# Mutating a minibinder against a Bacilli NTP pyrophosphohydrolase

Target, an NTP pyrophosphohydrolase from Bacilli: MADYIKMIRGLVGHTPIILNTAAGVVLNAEHEVLLNLRADTHNWSLPGGFLEYGETYAQACVREVKEDSGLEVEVVRLLATFDEGTVAYPNGDVAQTITQLFLTKPVGGNLLETKTNETLALEYFPFSQLPPLLNKQTEEMLKFAEKNA

Starting minibinder: SGGLGGEDEAEYRAMLLAMLEEMVKNAEANYKWFMNQKENNPKATEKKLQTYKDAWLDSLQDIAEFKAEYLD

The two are predicted to dock like this:
């Protein structure tokens, strides 16, 4: 669990760092993609997040999709790696993100109906009608997923 | 980490202001996007529109409170 990023930030402060992330494409029967509205930025992203020490990217993807959405998923395949993204946080932290994007399929769980500290909303969107997105990397991931999922 | 020093505190507050301004911008854009889609998107229910409008209004209140405390 947990607190790898908190630990590393305790050592390096706000110095830019490079972090590994995983994100999951979850599609419904209408071929719409699940996005979550981020509490920290108030815009939409794929379910996902940072690897914890000892996790594979696939393990992180499954865990983060469950945490962000309530859905239990299995990884179907790796779609691509995206390594040009950056994120900035309200507390001044900055990181380059290296993200592995996975196609997933639901195998259990239930979509969360109440917001959490990290996620304000969950919605399925058609690829032709996407809401305001977190950043360029999210745009690139969704464009890739539209063509390859 | 506890309190901030003088210059560090000023830098931190300036960064917080910029982040709050960005959050207001994003919350407004999100609400307007859903508002513009309601005729073509059955998912844009009145309840969801109100939820996103409230988020935008809350972000406006947050920045107003920050400015009143830090910036006259």
């Amino acid at each position: 669990m947990a607190d790898y990023i908190k630990m590393i930030r305790g050592l390096v402060g706000h110095t830019p760092i490079i972090l590994n992330t995983a994100a999951g494409v979850v599609l419904n029967a209408e071929h719409e993609v699940l996005l979550n509205l981020r509490a920290d930025t108030h815009n939409w992203s794929l379910p996902g997040g940072f690897l914890e020490y000892g996790e594979t990217y696939a393990q992180a993807c499954v865990r983060e999709v469950k945490e962000d959405s309530g859905l239990e998923v299995e990884v179907v395949r790796l779609l691509a790696t995206f390594d040009e993204g950056t994120v900035a946080y309200p507390n001044g932290d900055v990181a380059q993100t290296i993200t592995q994007l996975f196609l997933t399929k639901p195998v259990g769980g239930n979509l969360l109906e109440t917001k959490t500290n990290e996620t304000l909303a969950l919605e399925y969107f058609p690829f032709s009608q996407l809401p305001p997105l977190l950043n360029k990397q999210t745009e690139e991931m969704l464009k890739f997923a539209e063509k390859n999922a | 980490s506890g309190g901030l020093g003088g210059e560090d505190e000023a830098e931190y507050r300036a960064m917080l202001l910029a982040m709050l301004e960005e959050m207001v911008k994003n919350a407004e854009a999100n609400y307007k996007w859903f508002m513009n889609q309601k005729e073509n998107n059955p998912k844009a229910t009145e309840k969801k529109l109100q939820t996103y409008k409230d988020a935008w209004l809350d972000s406006l209140q947050d920045i107003a409170e920050f400015k009143a405390e830090y910036l006259d």

All structures and outcomes here are computed predictions, and none has been tested at the bench.

## Y12R and K48R

Consider Y12R with K48R, which is predicted to leave binding about where it is. In binder helix 1, Tyr12 rests against target Asn91, whereas arginine finds no lasting partner. In helix 2, Arg48 keeps the positive charge of lysine and its salt bridge to target Glu123. The starting design remains our reference.

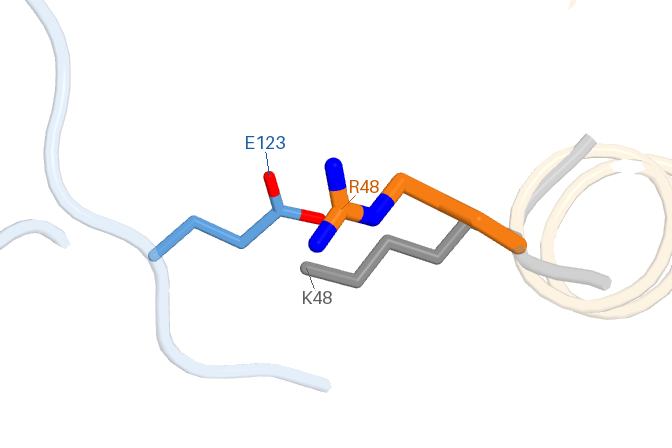
K48R beside target Glu123, with the old side chain gray, the new one orange and the target blue. The close-ups each come from a single predicted structure, whose polar contacts are dashed; some don't hold up in repeat predictions, and the text doesn't count them.

## L16Y and K48I

For L16Y with K48I, predicted binding heads sharply downward. In the reference, Leu16 of helix 1 only grazes target Pro90, and binder Lys48 pairs with target Glu123. The variant cannot be placed reliably on the target. Isoleucine cannot form that salt bridge and tyrosine needs more room, so either could be responsible.

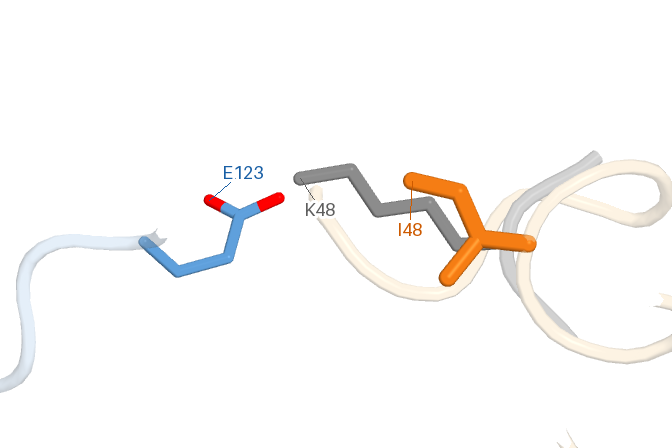
K48I next to target Glu123.

## A27Y and K48H

In the A27Y and K48H variant, modelled recognition of the target is far poorer than in the reference. Ala27 of helix 1 lies against target His42, where a tyrosine ring may not fit. Histidine, shorter than lysine and mostly neutral, is probably a weak partner for target Glu123. With no dependable model of this complex, both ideas remain inferences.

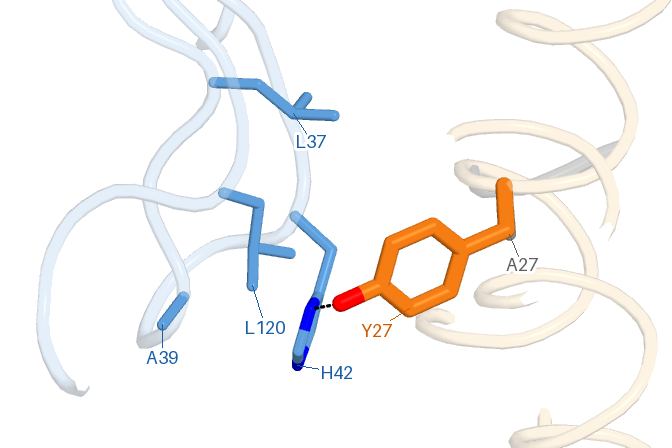
A27Y among target Leu37, Ala39, His42 and Leu120.

## N26V and N36D

Take N26V with N36D, both in helix 1, which greatly improves predicted binding. Binder Asn26 hydrogen-bonds to the backbone of target Thr41 and touches His42 and Asn43; valine instead sits against target Asn43 and Pro132. Binder position 36 has no persistent contact before or after.

The binder also shifts. Its Met19 leaves target Pro90, and its Met23 and Ala27 leave target His42, while its Tyr12 gains a hydrogen bond to the backbone of target His14 and meets Pro16 and Val94. Trading a polar anchor for a nonpolar contact may permit this seating, though the two mutations are not separated. This variant becomes the reference.

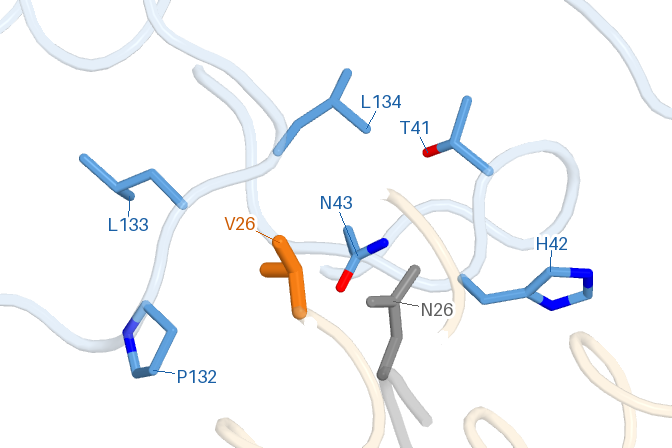
N26V with target Thr41 to Asn43 and Pro132 to Leu134.

## A27I and Y52I

With A27I and Y52I, the expected direction of binding is steeply down. Binder Ile27 keeps the backbone hydrogen bond to target Asn43 and adds contact with His42. In helix 2, however, Tyr52 lies against target Leu37 and Trp44, which isoleucine hardly reaches. That patch may need the length and flat face of a ring.

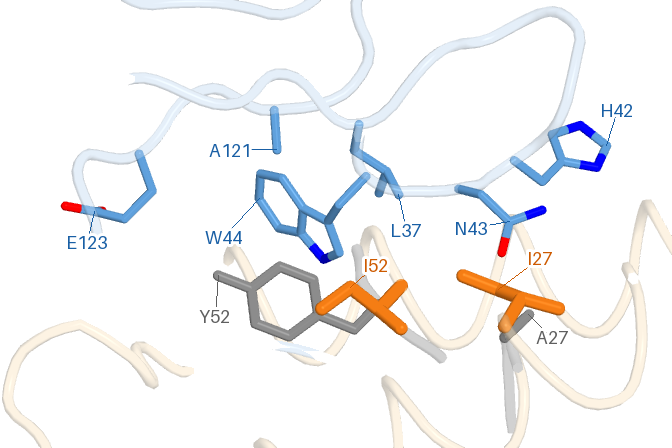
Y52I and A27I with target Leu37, His42, Asn43 and Trp44.

## Y12F and A55L

The Y12F and A55L variant is predicted to recognize the target much less well than the reference. Phenylalanine lacks the hydroxyl through which binder Tyr12 presumably bonds to the backbone of target His14. Ala55 of helix 2 already touches target His42, so leucine could crowd it. No trustworthy placement emerges to distinguish these explanations.

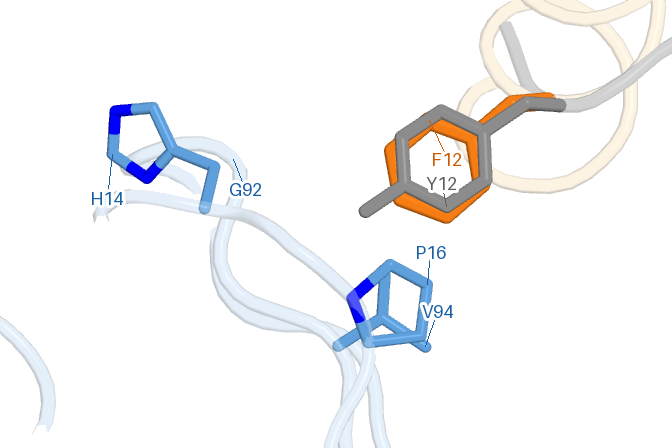
Y12F laid onto the reference pose, near target His14, Pro16, Gly92 and Val94.

## W33Y and D62Q

Consider W33Y with D62Q, which greatly weakens computed binding. Trp33 of helix 1 spreads across the target loop from Gln129 to Pro132, while the smaller tyrosine keeps only Pro132. In helix 2, Gln62 still meets target Pro90 but loses the aspartate's hydrogen bond to target His42. Both losses plausibly contribute.

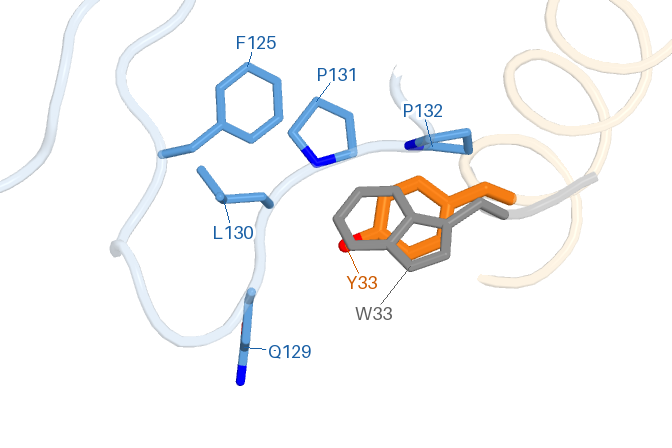
W33Y against target Phe125 and Gln129 to Pro132.

## V26A and F34K

For V26A with F34K, predicted affinity falls a long way. Alanine trims the binder side chain that meets target Asn43 and Pro132. Lysine puts a charge where Phe34 of helix 1 nestles against target Trp44 and Phe125. Lost hydrophobic contact is a reasonable guess, although the variant's position on the target is uncertain.

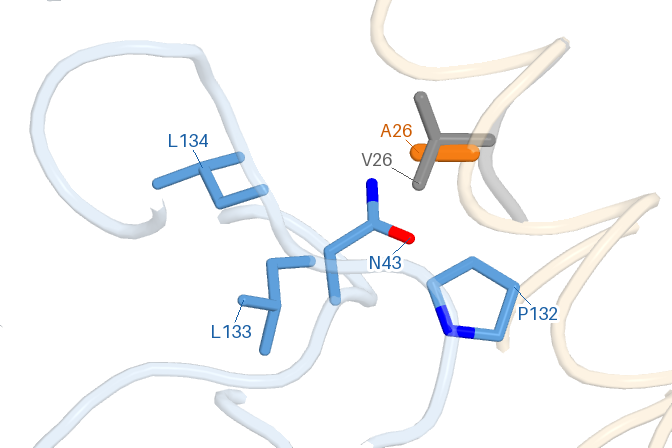
V26A laid onto the reference pose, near target Asn43 and Pro132 to Leu134.

## N30W and S59L

In the N30W and S59L variant, predicted recognition is far below that of the reference. Asn30 of helix 1 hydrogen-bonds to target Trp44; tryptophan instead leans on target Leu37, Trp44 and Pro132 and bonds to Asn43. In helix 2, Leu59 only brushes target His42, which serine contacts properly. The binder moves, and its Tyr12 loses target His14, Pro16 and Val94. Added bulk seems to buy local contacts at the expense of distant ones.

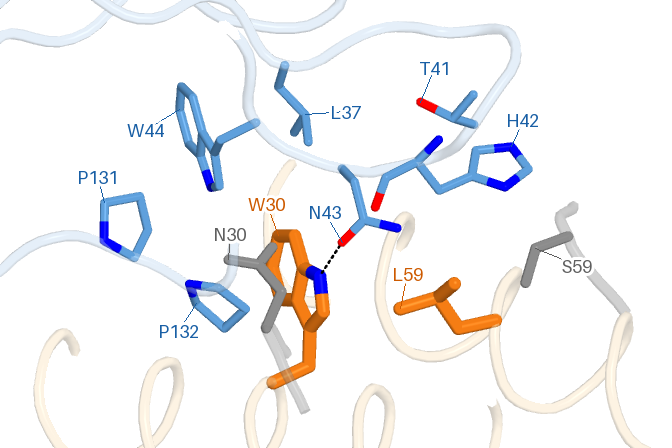
N30W and S59L with target Leu37, His42, Asn43, Trp44 and Pro132.

## V26N and T45S

Take V26N with T45S, which is expected to make binding much worse. Position 45, in the binder's loop, has no stable contact either way. The restored Asn26 bonds again to the backbone of target Thr41, the binder shifts, and its Tyr12 leaves target His14, Pro16 and Val94. This suggests that a sensible-looking hydrogen bond can favor a poorer overall arrangement.

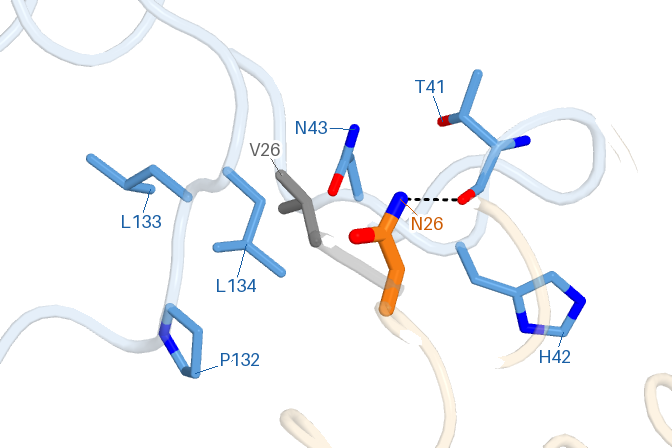
V26N with target Thr41, His42, Asn43, Pro132 and Leu134.

## V26W and W33V

With V26W and W33V, modelled binding drops steeply. Tryptophan may be too large for the spot beside target Asn43 and Pro132, while valine is probably too small to cover target Gln129 to Pro132. The complex is too uncertain to show new contacts.

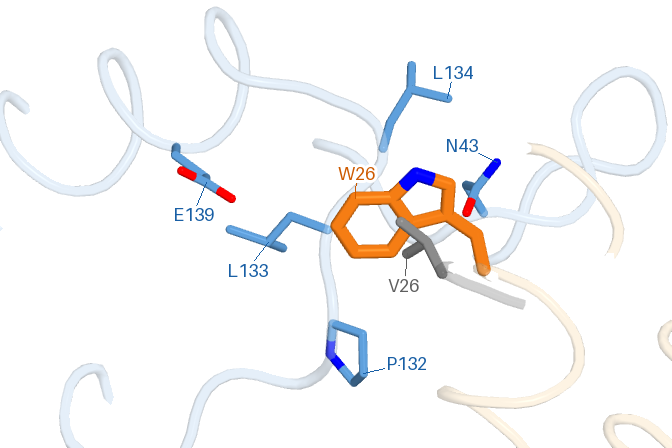
V26W near target Asn43, Pro132, Leu134 and Glu139.

## V26N and T51I

The V26N and T51I variant shows far poorer computed recognition than the reference. Binder Asn26 again finds the backbone of target Thr41, and binder Tyr12 loses target His14 and Pro16. In helix 2, Thr51 contacts target Leu120, which Ile51 here only skims. The recurring pattern casts suspicion on Asn26 without clearing Ile51.

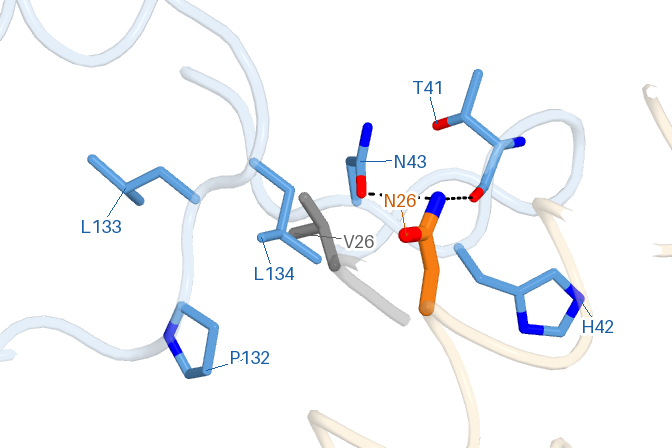
V26N beside target Thr41 to Asn43 and Pro132 to Leu134.

## L16K and T51S

Consider L16K with T51S, which greatly worsens predicted binding. In the reference, binder Leu16 lies on target Ala88 and Gly92, which offer a lysine no countercharge. Serine removes a methyl group that may help binder Thr51 meet target Leu120. The variant has no reliable placement against which to check either idea.

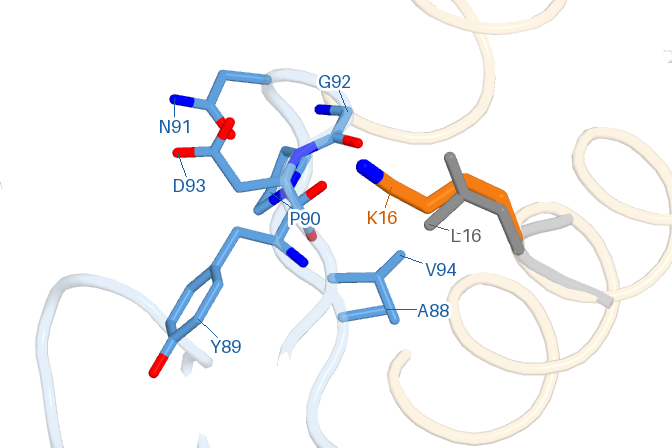
L16K laid onto the reference pose, beside target Ala88 to Val94.

## T51I and F66I

For T51I with F66I, predicted binding moves upward. Binder Ile51 keeps the contact with target Leu120, now with a wholly nonpolar side chain. Farther along helix 2, Ile66 settles on target Pro90, which phenylalanine scarcely reaches. Either hydrophobic fit could explain the gain, and Ile51 is evidently acceptable in this setting. This variant becomes the reference.

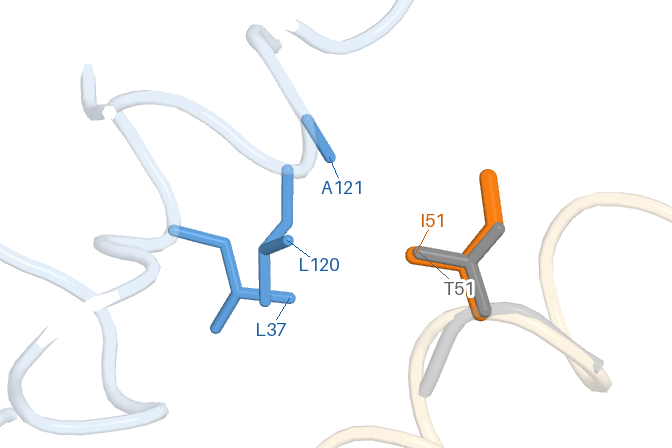
T51I with target Leu37, Leu120 and Ala121.

## L20R and Y52H

In the L20R and Y52H variant, expected recognition is much poorer than in the reference. Leu20 of helix 1 contacts target Ala88, whereas arginine merely grazes Pro90. Binder His52 retains target Leu37 and Trp44 and even hydrogen-bonds to the latter. Yet the binder shifts, and its Tyr12 loses target His14, Pro16 and Val94. Greater polarity at either position may unsettle the fit.

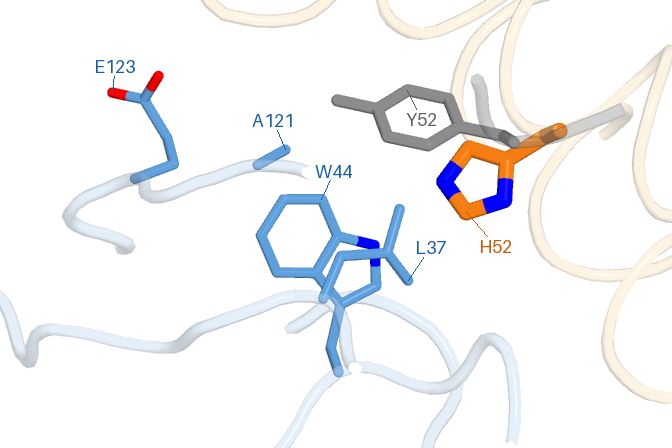
Y52H with target Leu37, Trp44, Ala121 and Glu123.

## V26N and W33F

Take V26N with W33F, which is predicted to weaken binding greatly. Binder Phe33 keeps most of the tryptophan's partners but loses target Gln129. Binder Asn26 returns to the backbone of target Thr41, the pose changes, and binder Tyr12 trades its site around target His14 for Pro90. This echoes the other Asn26 variants, though the smaller ring may contribute.

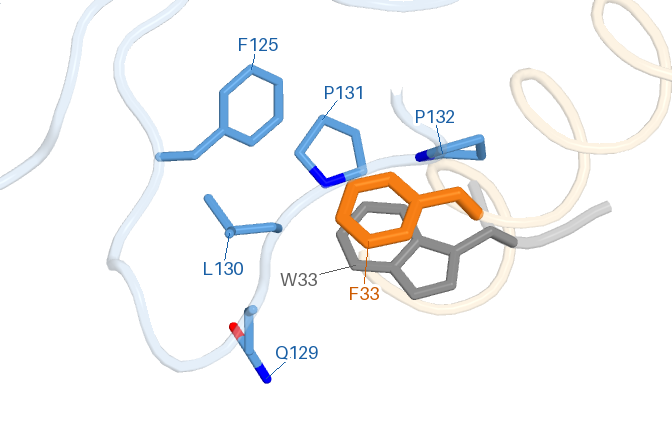
W33F against target Phe125 and Gln129 to Pro132.

## The design with N26V, N36D, T51I and F66I

The best design has a confidently modelled interface and is predicted to bind far better than the start.

Its sequence: SGGLGGEDEAEYRAMLLAMLEEMVKVAEANYKWFMDQKENNPKATEKKLQIYKDAWLDSLQDIAEIKAEYLD

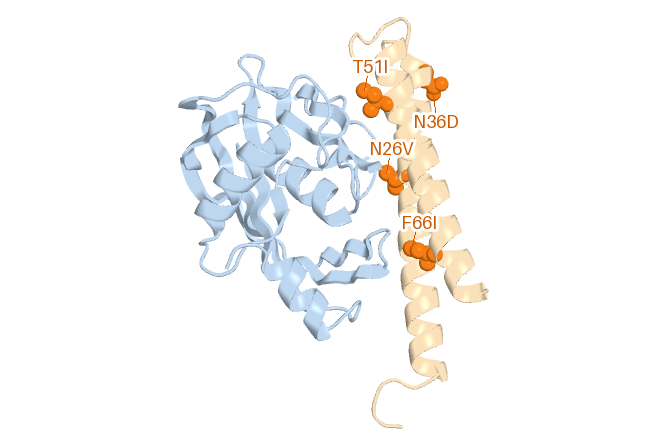
The final complex, with the target pale blue, the binder pale orange and the mutated side chains as orange spheres.

Since mutations come in pairs, the preferences of single positions are inferred. Along binder helix 1, the predictions favor tyrosine at 12 for target His14, Pro16 and Val94, and nonpolar residues at 15, 16, 19 and 20 for the target stretch from Thr86 to Val94. They favor a compact valine at 26 beside target Pro132, asparagine at 30 to bond with target Trp44, a broad tryptophan at 33 over target Gln129 to Pro132, and phenylalanine at 34 against target Trp44 and Phe125.

Along helix 2, they favor a positive charge at 48 for target Glu123, tyrosine at 52 for target Leu37 and Trp44, and isoleucines at 51 and 66 for target Leu120 and Pro90. Around target His42, they prefer small residues at binder positions 55 and 59 and aspartate at 62.

The predictions argue against asparagine at 26, charges at 16, 20 or 34, smaller side chains at 33 or 52, and extra bulk at 27, 30, 55 or 59. They also disfavor new local contacts that come at the price of pulling binder Tyr12 out of its site.